Researcher: The target is the bacterial hydrogenase maturation factor HypA.

Target sequence: MHELSVMSSILNIVLDHANKNNADKVIKINLKIGHLSDIIPEWAQNYFDMLSKDTIADGAELSVEHVPVKLRCLSCGHEHTFEKKDWSFTCVKCGSSEIELLEGREFFITSIEIM

Starting minibinder sequence: QPPNPKIRQPKDGGPIPEVLQDGRKLHVFIDGIPYLVYLEDGRLFARNQITGRYYEVVLYSDDDDSDYLVYELRPYRRQ

Backbone model:
């Protein structure tokens, strides 16, 4: 399970930092997740809840900032952001398939709230 | 010169001073670097947990059109 492996990595990072700071409980985890990351947001909390049982992160809330796909055309220089999950890997302005991904694959923790 | 590090705090989580007064501690990752944010004498500070450098944390922007409060980490020398 890709989502389970990813959430396990999140939990390990969170527990490592929380334990090093003598935390009693993890309250909230803020994440940045791009639309091209293979993470379904409604499943992320469920996977995390299963993995975090009996740890200090049990019951912690995941708060997700979604990052849309942003492409740059290498032919004409046009940049376009697909605010919805409707992206195309061709330039919306000139039709070129020579494109560069600027944003949309992010996956990292931005902050952890602990007690 | 590189720009000062910035924290994007979700507005629905409340301002950083409110979070810290609620008994929480805040660990922030900026470009993969962990910072500990704390309140001291009514002022906000941050410590880079890799280098040990100190910063004063100052509200940088509170744009009504944004879901985030932005704080700037300004280099600070402790006496």
């Amino acid at each position: 399970m890709h989502e389970l492996s990813v959430m396990s990595s999140i939990l390990n990072i969170v527990l490592d930092h929380a334990n090093k700071n003598n935390a009693d409980k993890v309250i909230k985890i803020n994440l940045k997740i791009g639309h091209l990351s293979d993470i379904i947001p409604e499943w992320a909390q469920n996977y995390f809840d299963m993995l975090s049982k009996d740890t200090i992160a049990d019951g912690a809330e995941l708060s997700v900032e979604h990052v849309p796909v942003k492409l740059r055309c290498l032919s004409c220089g046009h940049e376009h952001t697909f605010e919805k999950k409707d992206w195309s890997f061709t330039c919306v302005k000139c039709g070129s398939s020579e494109i560069e991904l600027l944003e949309g694959r992010e996956f990292f923790i931005t902050s952890i709230e602990i007690m | 010169q590189p720009p000062n590090p910035k924290i994007r705090q979700p507005k629905d989580g409340g301002p950083i001073p409110e979070v810290l007064q609620d008994g929480r501690k805040l660990h922030v990752f900026i470009d993969g670097i962990p910072y500990l944010v704390y309140l001291e004498d009514g002022r906000l500070f941050a410590r880079n947990q890799i280098t040990g450098r100190y910063y004063e944390v100052v509200l940088y922007s509170d744009d009504d059109d944004s879901d985030y409060l932005v704080y700037e980490l300004r280099p600070y020398r402790r006496q």

Modeller: All structures and effects on binding here are predictions from computer-generated interfaces, not measurements.

Researcher: Would D12F with F29S leave the binder holding the target any differently from the starting design?

Modeller: Yes, it is predicted to bind far more weakly, with no reliable pose. Binder F29, on the second strand, rests against target H17, I109, T110 and I112 and forms a backbone hydrogen bond with T110, whereas binder D12 only grazes target K28. Losing the large ring is the likelier cause, but the mutations are not separated.

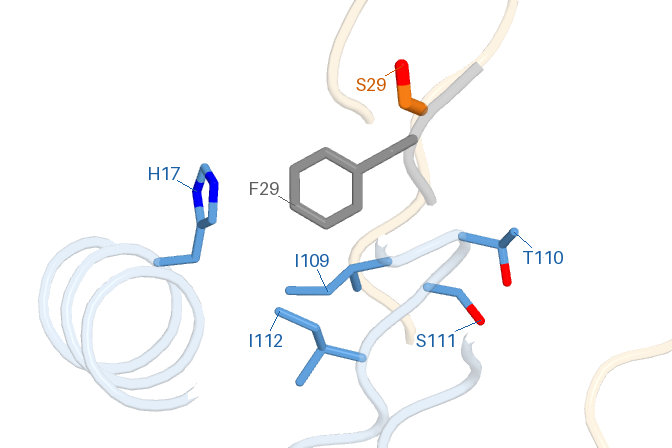
F29S near target H17, I109, T110 and I112, with the old side chain gray, the new one orange and target residues blue. These views use one predicted model apiece and draw its polar contacts as dashes; the text follows the consensus of the predictions, so the two can differ.

Researcher: Where does G13N land relative to the running best, still the starting design?

Modeller: Far above it in predicted binding. This loop glycine hardly reaches target K28, while asparagine hydrogen-bonds to target K28 and N30. Binder L26 also settles against target S111. The new amide's bonds plausibly outweigh the loss of binder R8's salt bridge to target E65 and binder F29's packing on target T110. G13N is carried forward.

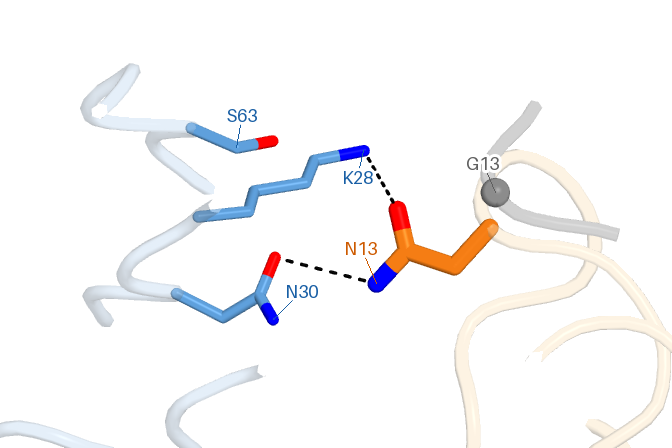
G13N with target K28, N30 and S63.

Researcher: Would R24Y with V28H be worth keeping?

Modeller: No, predicted binding declines sharply, and the binder cannot be placed with confidence. In the running best, binder loop residue R24 lies against target I27 and forms a salt bridge with target E113, while binder V28 sits against target S111. Tyrosine removes the positive charge, and histidine puts a larger, polar ring on the second strand. Either could be responsible.

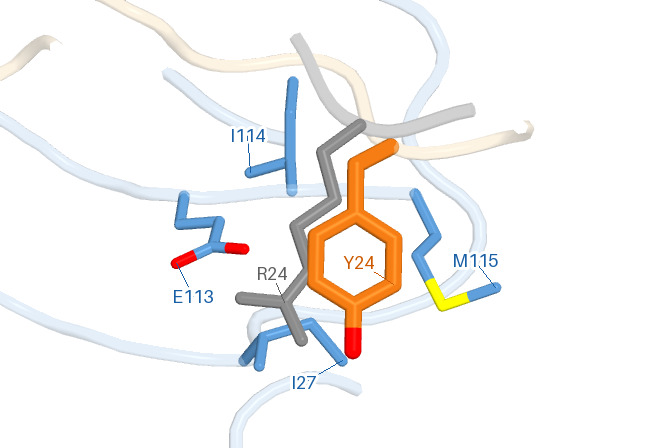
R24Y with target I27, E113, I114 and M115.

Researcher: Is L26H an improvement or a regression over the running best?

Modeller: A large predicted regression, leaving no dependable pose. Binder L26, on the second strand, lies across target S111 and E113. Although both are polar, their carbon atoms offer a packing surface, which may suit a nonpolar side chain better than histidine.

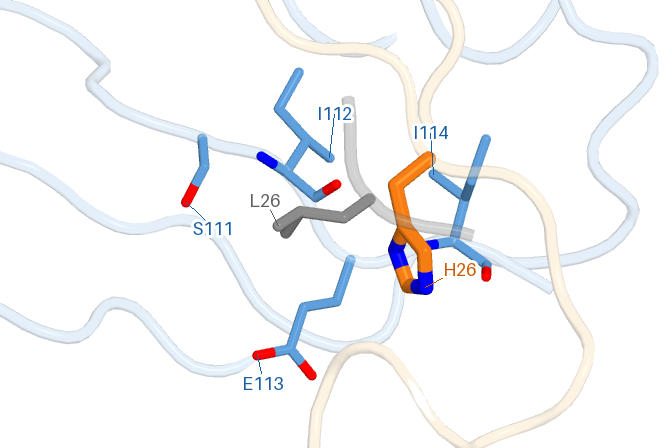
L26H laid onto the earlier design's pose, with target S111, I112, E113 and I114.

Researcher: Would V19H with Q49E change how the binder holds the target?

Modeller: Yes, it is expected to bind more weakly. Binder V19, in the helix, packs against target E113, whereas histidine only brushes target K28 and E113. Binder loop residue Q49 hydrogen-bonds to target N21, but glutamate, which lacks the amide's donor group, scarcely touches it. Hydrogen bonds from binder N13 to target K28 and binder H27 to target H17 also disappear. The blame cannot be divided between the mutations.

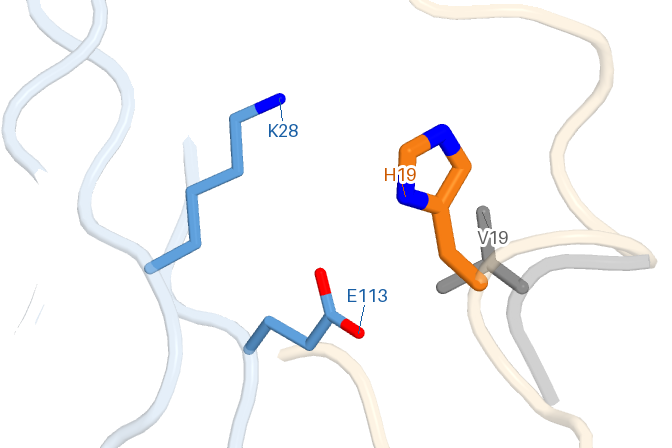
V19H with target K28 and E113.

Researcher: Where does F29Y land relative to the running best?

Modeller: On par in predicted binding, so F29 stays. Phenylalanine packs against target H17 and I109 and pairs with the backbone of target T110, while tyrosine only skims I109 and T110. Binder K25 and P34 lose packing too, though binder R24 gains some on target E113. These thinner contacts do not explain the unchanged result.

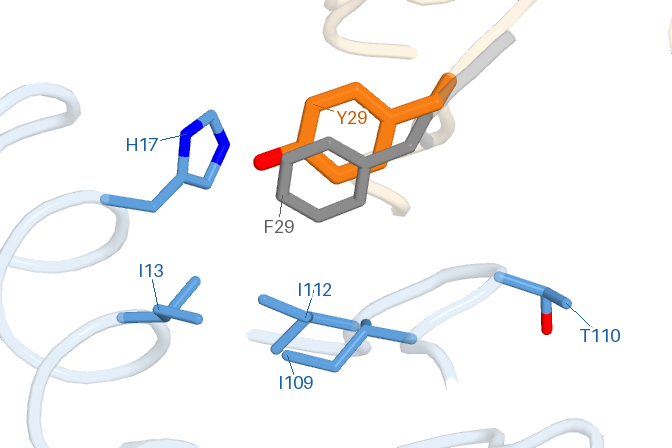
F29Y with target I13, H17, I109, T110 and I112.

Researcher: If V19H and F29Q were adopted together, would they be worth keeping?

Modeller: No, modelled binding falls steeply, and no trustworthy pose emerges. Both replace nonpolar binder side chains with polar ones, V19 against target E113 and F29 against target H17 and I109. V19H does less harm when paired with Q49E, which points toward F29Q without isolating it.

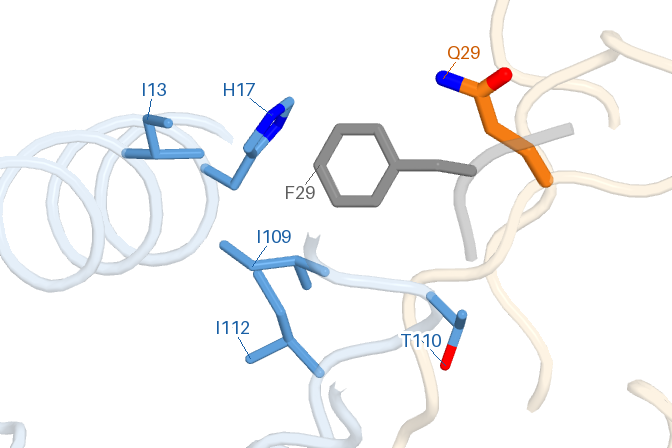
F29Q with target I13, H17, I109, T110 and I112.

Researcher: In terms of binding, is L36S an improvement or a regression?

Modeller: A predicted improvement. Binder L36, on the third strand, leans on target N21, while serine makes no lasting target contact. Binder H27 now packs against target N21 and I114, and binder R8 regains its salt bridge with target E65, although binder L26 eases off target S111. The benefit looks indirect, with the smaller side chain perhaps giving binder H27 room. L36S joins G13N in the running best.

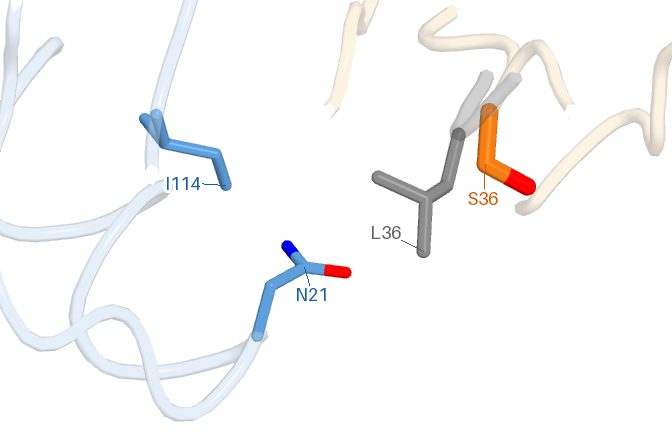
L36S with target N21 and I114.

Researcher: Would L26Y with H27R bind any differently from that design?

Modeller: Yes, far more weakly by prediction, with no settled pose. Binder L26 touches the target only lightly in the running best, but binder H27 hydrogen-bonds to target H17, packs against target H17, N21 and I114, and pairs with the backbone of target I112. A long, charged arginine may fit poorly there, though the tyrosine could also contribute.

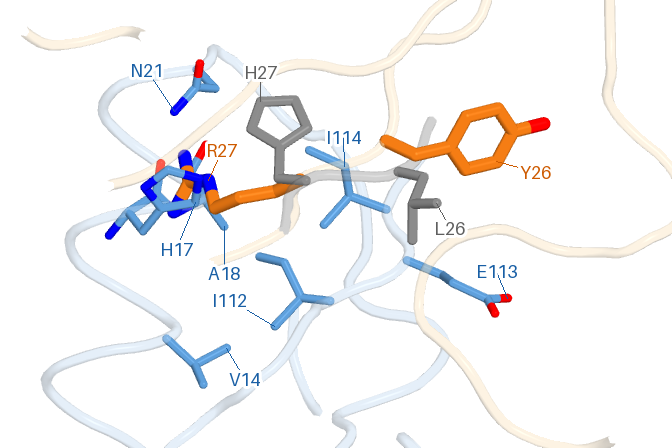
H27R and L26Y laid onto the earlier design's pose, with target H17, N21, I112, E113 and I114.

Researcher: Where does F29M land relative to the running best?

Modeller: Below it in computed binding. Methionine keeps the packing on target I109 and T110 and the backbone hydrogen bond, but loses target H17. Tyrosine loses that contact too without a penalty, so H17 alone is not the explanation. The position may simply favor a flat aromatic ring over a flexible chain.

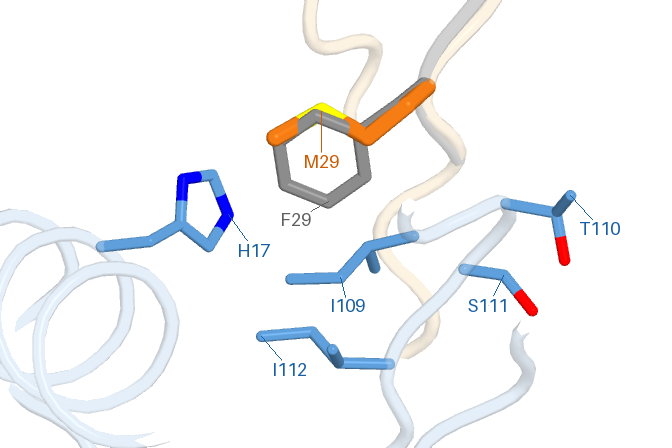
F29M with target H17, I109, T110 and I112.

Researcher: Would R8N be worth keeping for binding purposes?

Modeller: Not especially; predicted binding barely changes, and R8 stays. On the binder's first strand, R8 forms a salt bridge with target E65 but also sits near the positive target K32. Asparagine has no persistent target contact, so losing the attraction and the repulsion together may roughly cancel out.

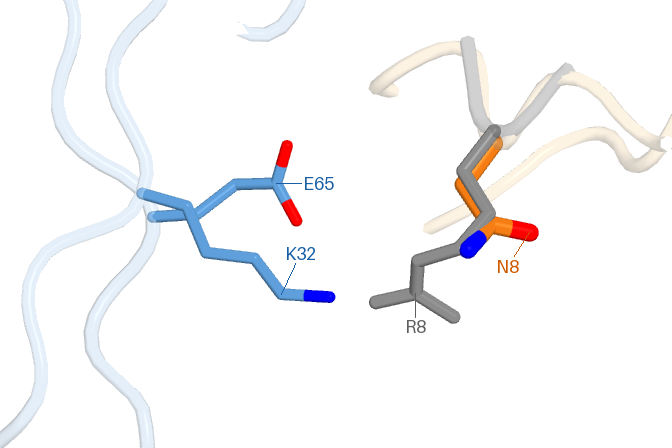
R8N with target K32 and E65.

Researcher: Is K25F an improvement or a regression over the running best?

Modeller: A large regression in modelled binding. Binder K25, on the second strand, pairs with the backbone of target I114 and also packs against it. Phenylalanine keeps the backbone bond but loses the packing, and binder Y68 loses its hydrogen bond to target E65. Lysine's flexible carbon chain may lie along the isoleucine in a way a rigid ring cannot.

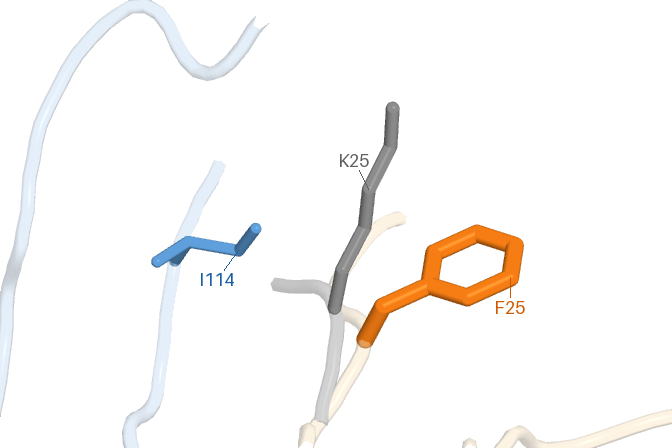
K25F with target I114.

Researcher: Would V28L leave the binder binding any differently?

Modeller: Yes, much more weakly in the prediction. Binder V28 rests on target S111, whereas leucine only grazes target T110 and S111. The pose shifts, and binder N13 loses its hydrogen bond to target N30. Valine is compact and branches next to the backbone, which suits strands, so it probably helps keep this one aligned.

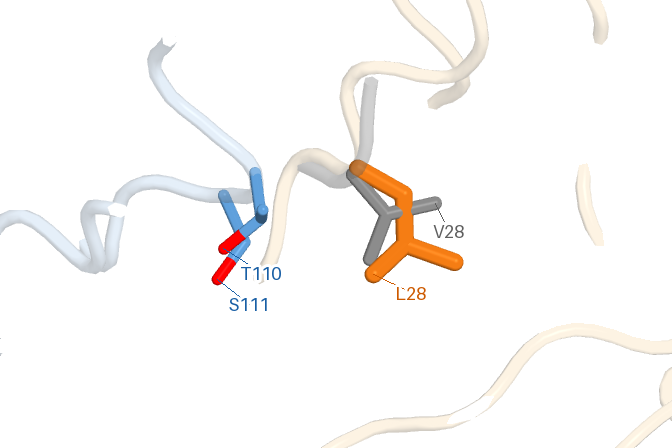
V28L with target T110 and S111.

Researcher: Where does the design with Q49N and Y68N land?

Modeller: Far below the running best in predicted binding, without a credible pose. Binder Q49 hydrogen-bonds to target N21, and binder Y68, on the sixth strand, both hydrogen-bonds to and lies against target E65. Asparagine is shorter than either and may not reach those partners, but the separate effects are unknown.

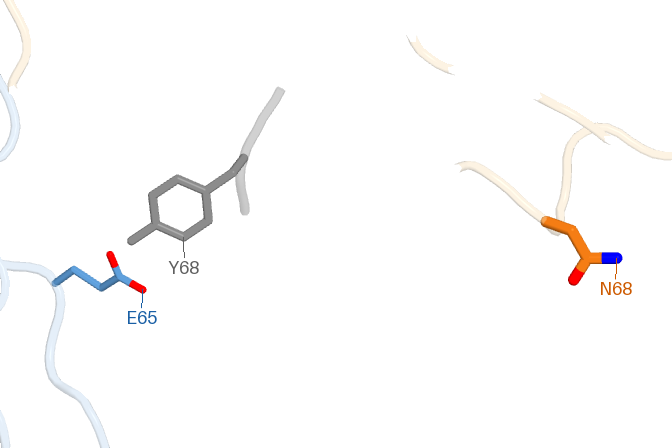
Y68N laid onto the earlier design's pose, with target E65.

Researcher: If L26F were adopted, would it be worth keeping?

Modeller: Not especially; computed binding is about the same, so L26 stays. Phenylalanine packs against target S111 and E113, which leucine now only brushes. Binder F29 gains packing on target I112, while binder H27 loses it on target I114. Alongside L26H, this suggests that a ring is tolerated here if it is nonpolar.

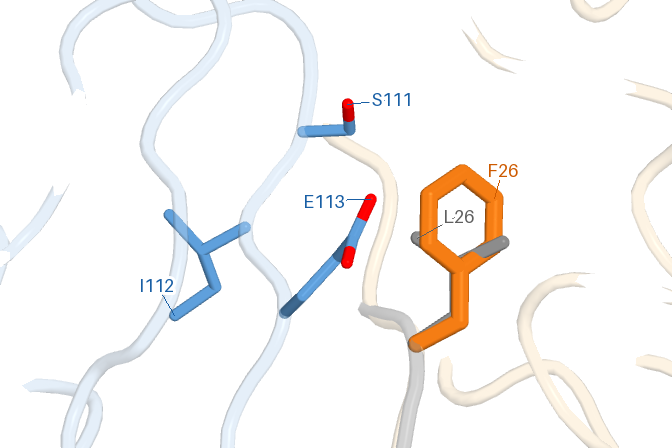
L26F with target S111, I112 and E113.

Researcher: Is P34L an improvement or a regression?

Modeller: A large predicted regression. Both proline and leucine touch target H17 from the binder's third strand, but the surrounding contacts change. Binder F29 trades target H17 for I112, binder H27 loses target I114, and binder Q49 loses its hydrogen bond to target N21. Proline's compact, rigid ring may keep those residues in position.

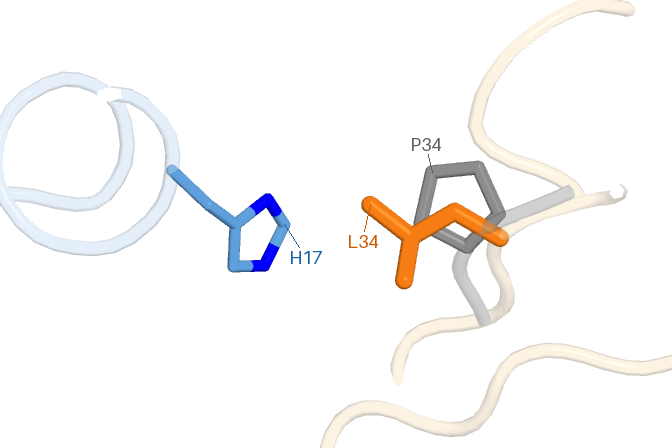
P34L with target H17.

Researcher: Would D22G with H27I bind any differently from the running best?

Modeller: Yes, it is predicted to bind more strongly, and both mutations are kept. Isoleucine gives up histidine's contacts with target H17 and I114, retains the packing on target N21 and the backbone bond to target I112, and adds packing on I112. Binder K25 gains a hydrogen bond to the backbone of target N21, while binder V28 loses its packing on target S111. A nonpolar, strand-favoring side chain plausibly suits this spot. Binder position 22, in the helix, has no stable target contact before or after, but an indirect effect of D22G cannot be excluded.

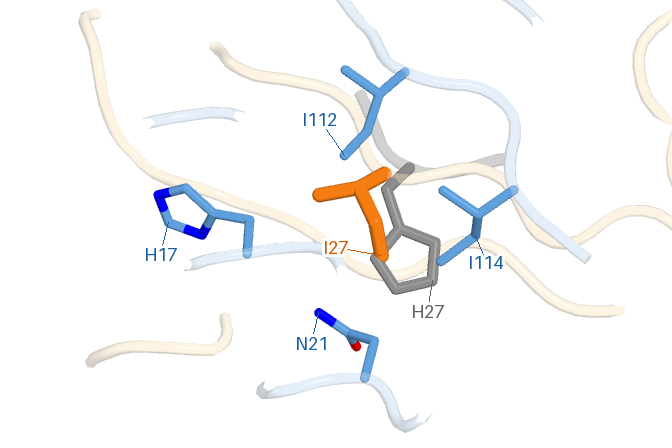
H27I with target H17, N21, I112 and I114.

Researcher: Which design is best overall?

Modeller: The one carrying G13N, D22G, H27I and L36S. Its predicted binding is far better than the starting design's, and its interface is modelled with confidence.

Its sequence is: QPPNPKIRQPKDNGPIPEVLQGGRKLIVFIDGIPYSVYLEDGRLFARNQITGRYYEVVLYSDDDDSDYLVYELRPYRRQ

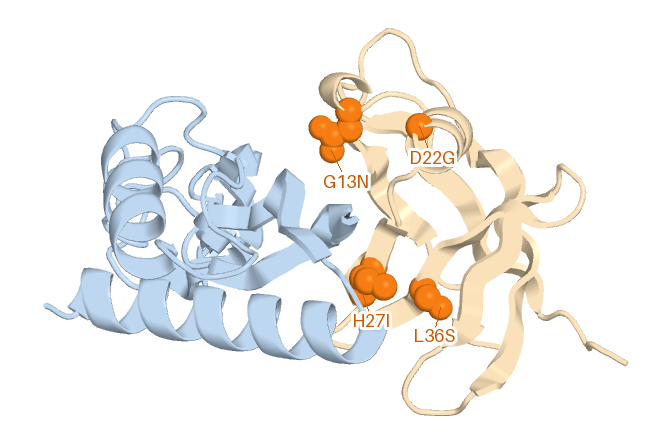
The whole final complex, with the target pale blue, the binder pale orange and side chains that differ from the start as orange spheres.

Researcher: What does this target want from a binder?

Modeller: The predictions favor strand pairing, with binder positions 25, 27 and 29 bonding to the backbones of target I114, I112 and T110. Along that binder strand they prefer lysine at 25, nonpolar leucine or phenylalanine at 26, compact valine at 28 and an aromatic ring at 29. Isoleucine is favored at 27, at least together with glycine at 22.

Elsewhere on the binder, they favor asparagine at 13 to reach target K28 and N30, proline at 34 against target H17, and a small serine at 36. The best design also keeps binder V19 and R24 on target E113, binder Q49 on target N21 and binder Y68 on target E65, though the evidence for these comes only from paired mutations. Binder R8's salt bridge appears dispensable.

The predictions argue against phenylalanine at binder position 25, histidine at 26, leucine at 28 or 34, and methionine at 29. Less certainly, they also disfavor arginine at 27 and serine or glutamine at 29.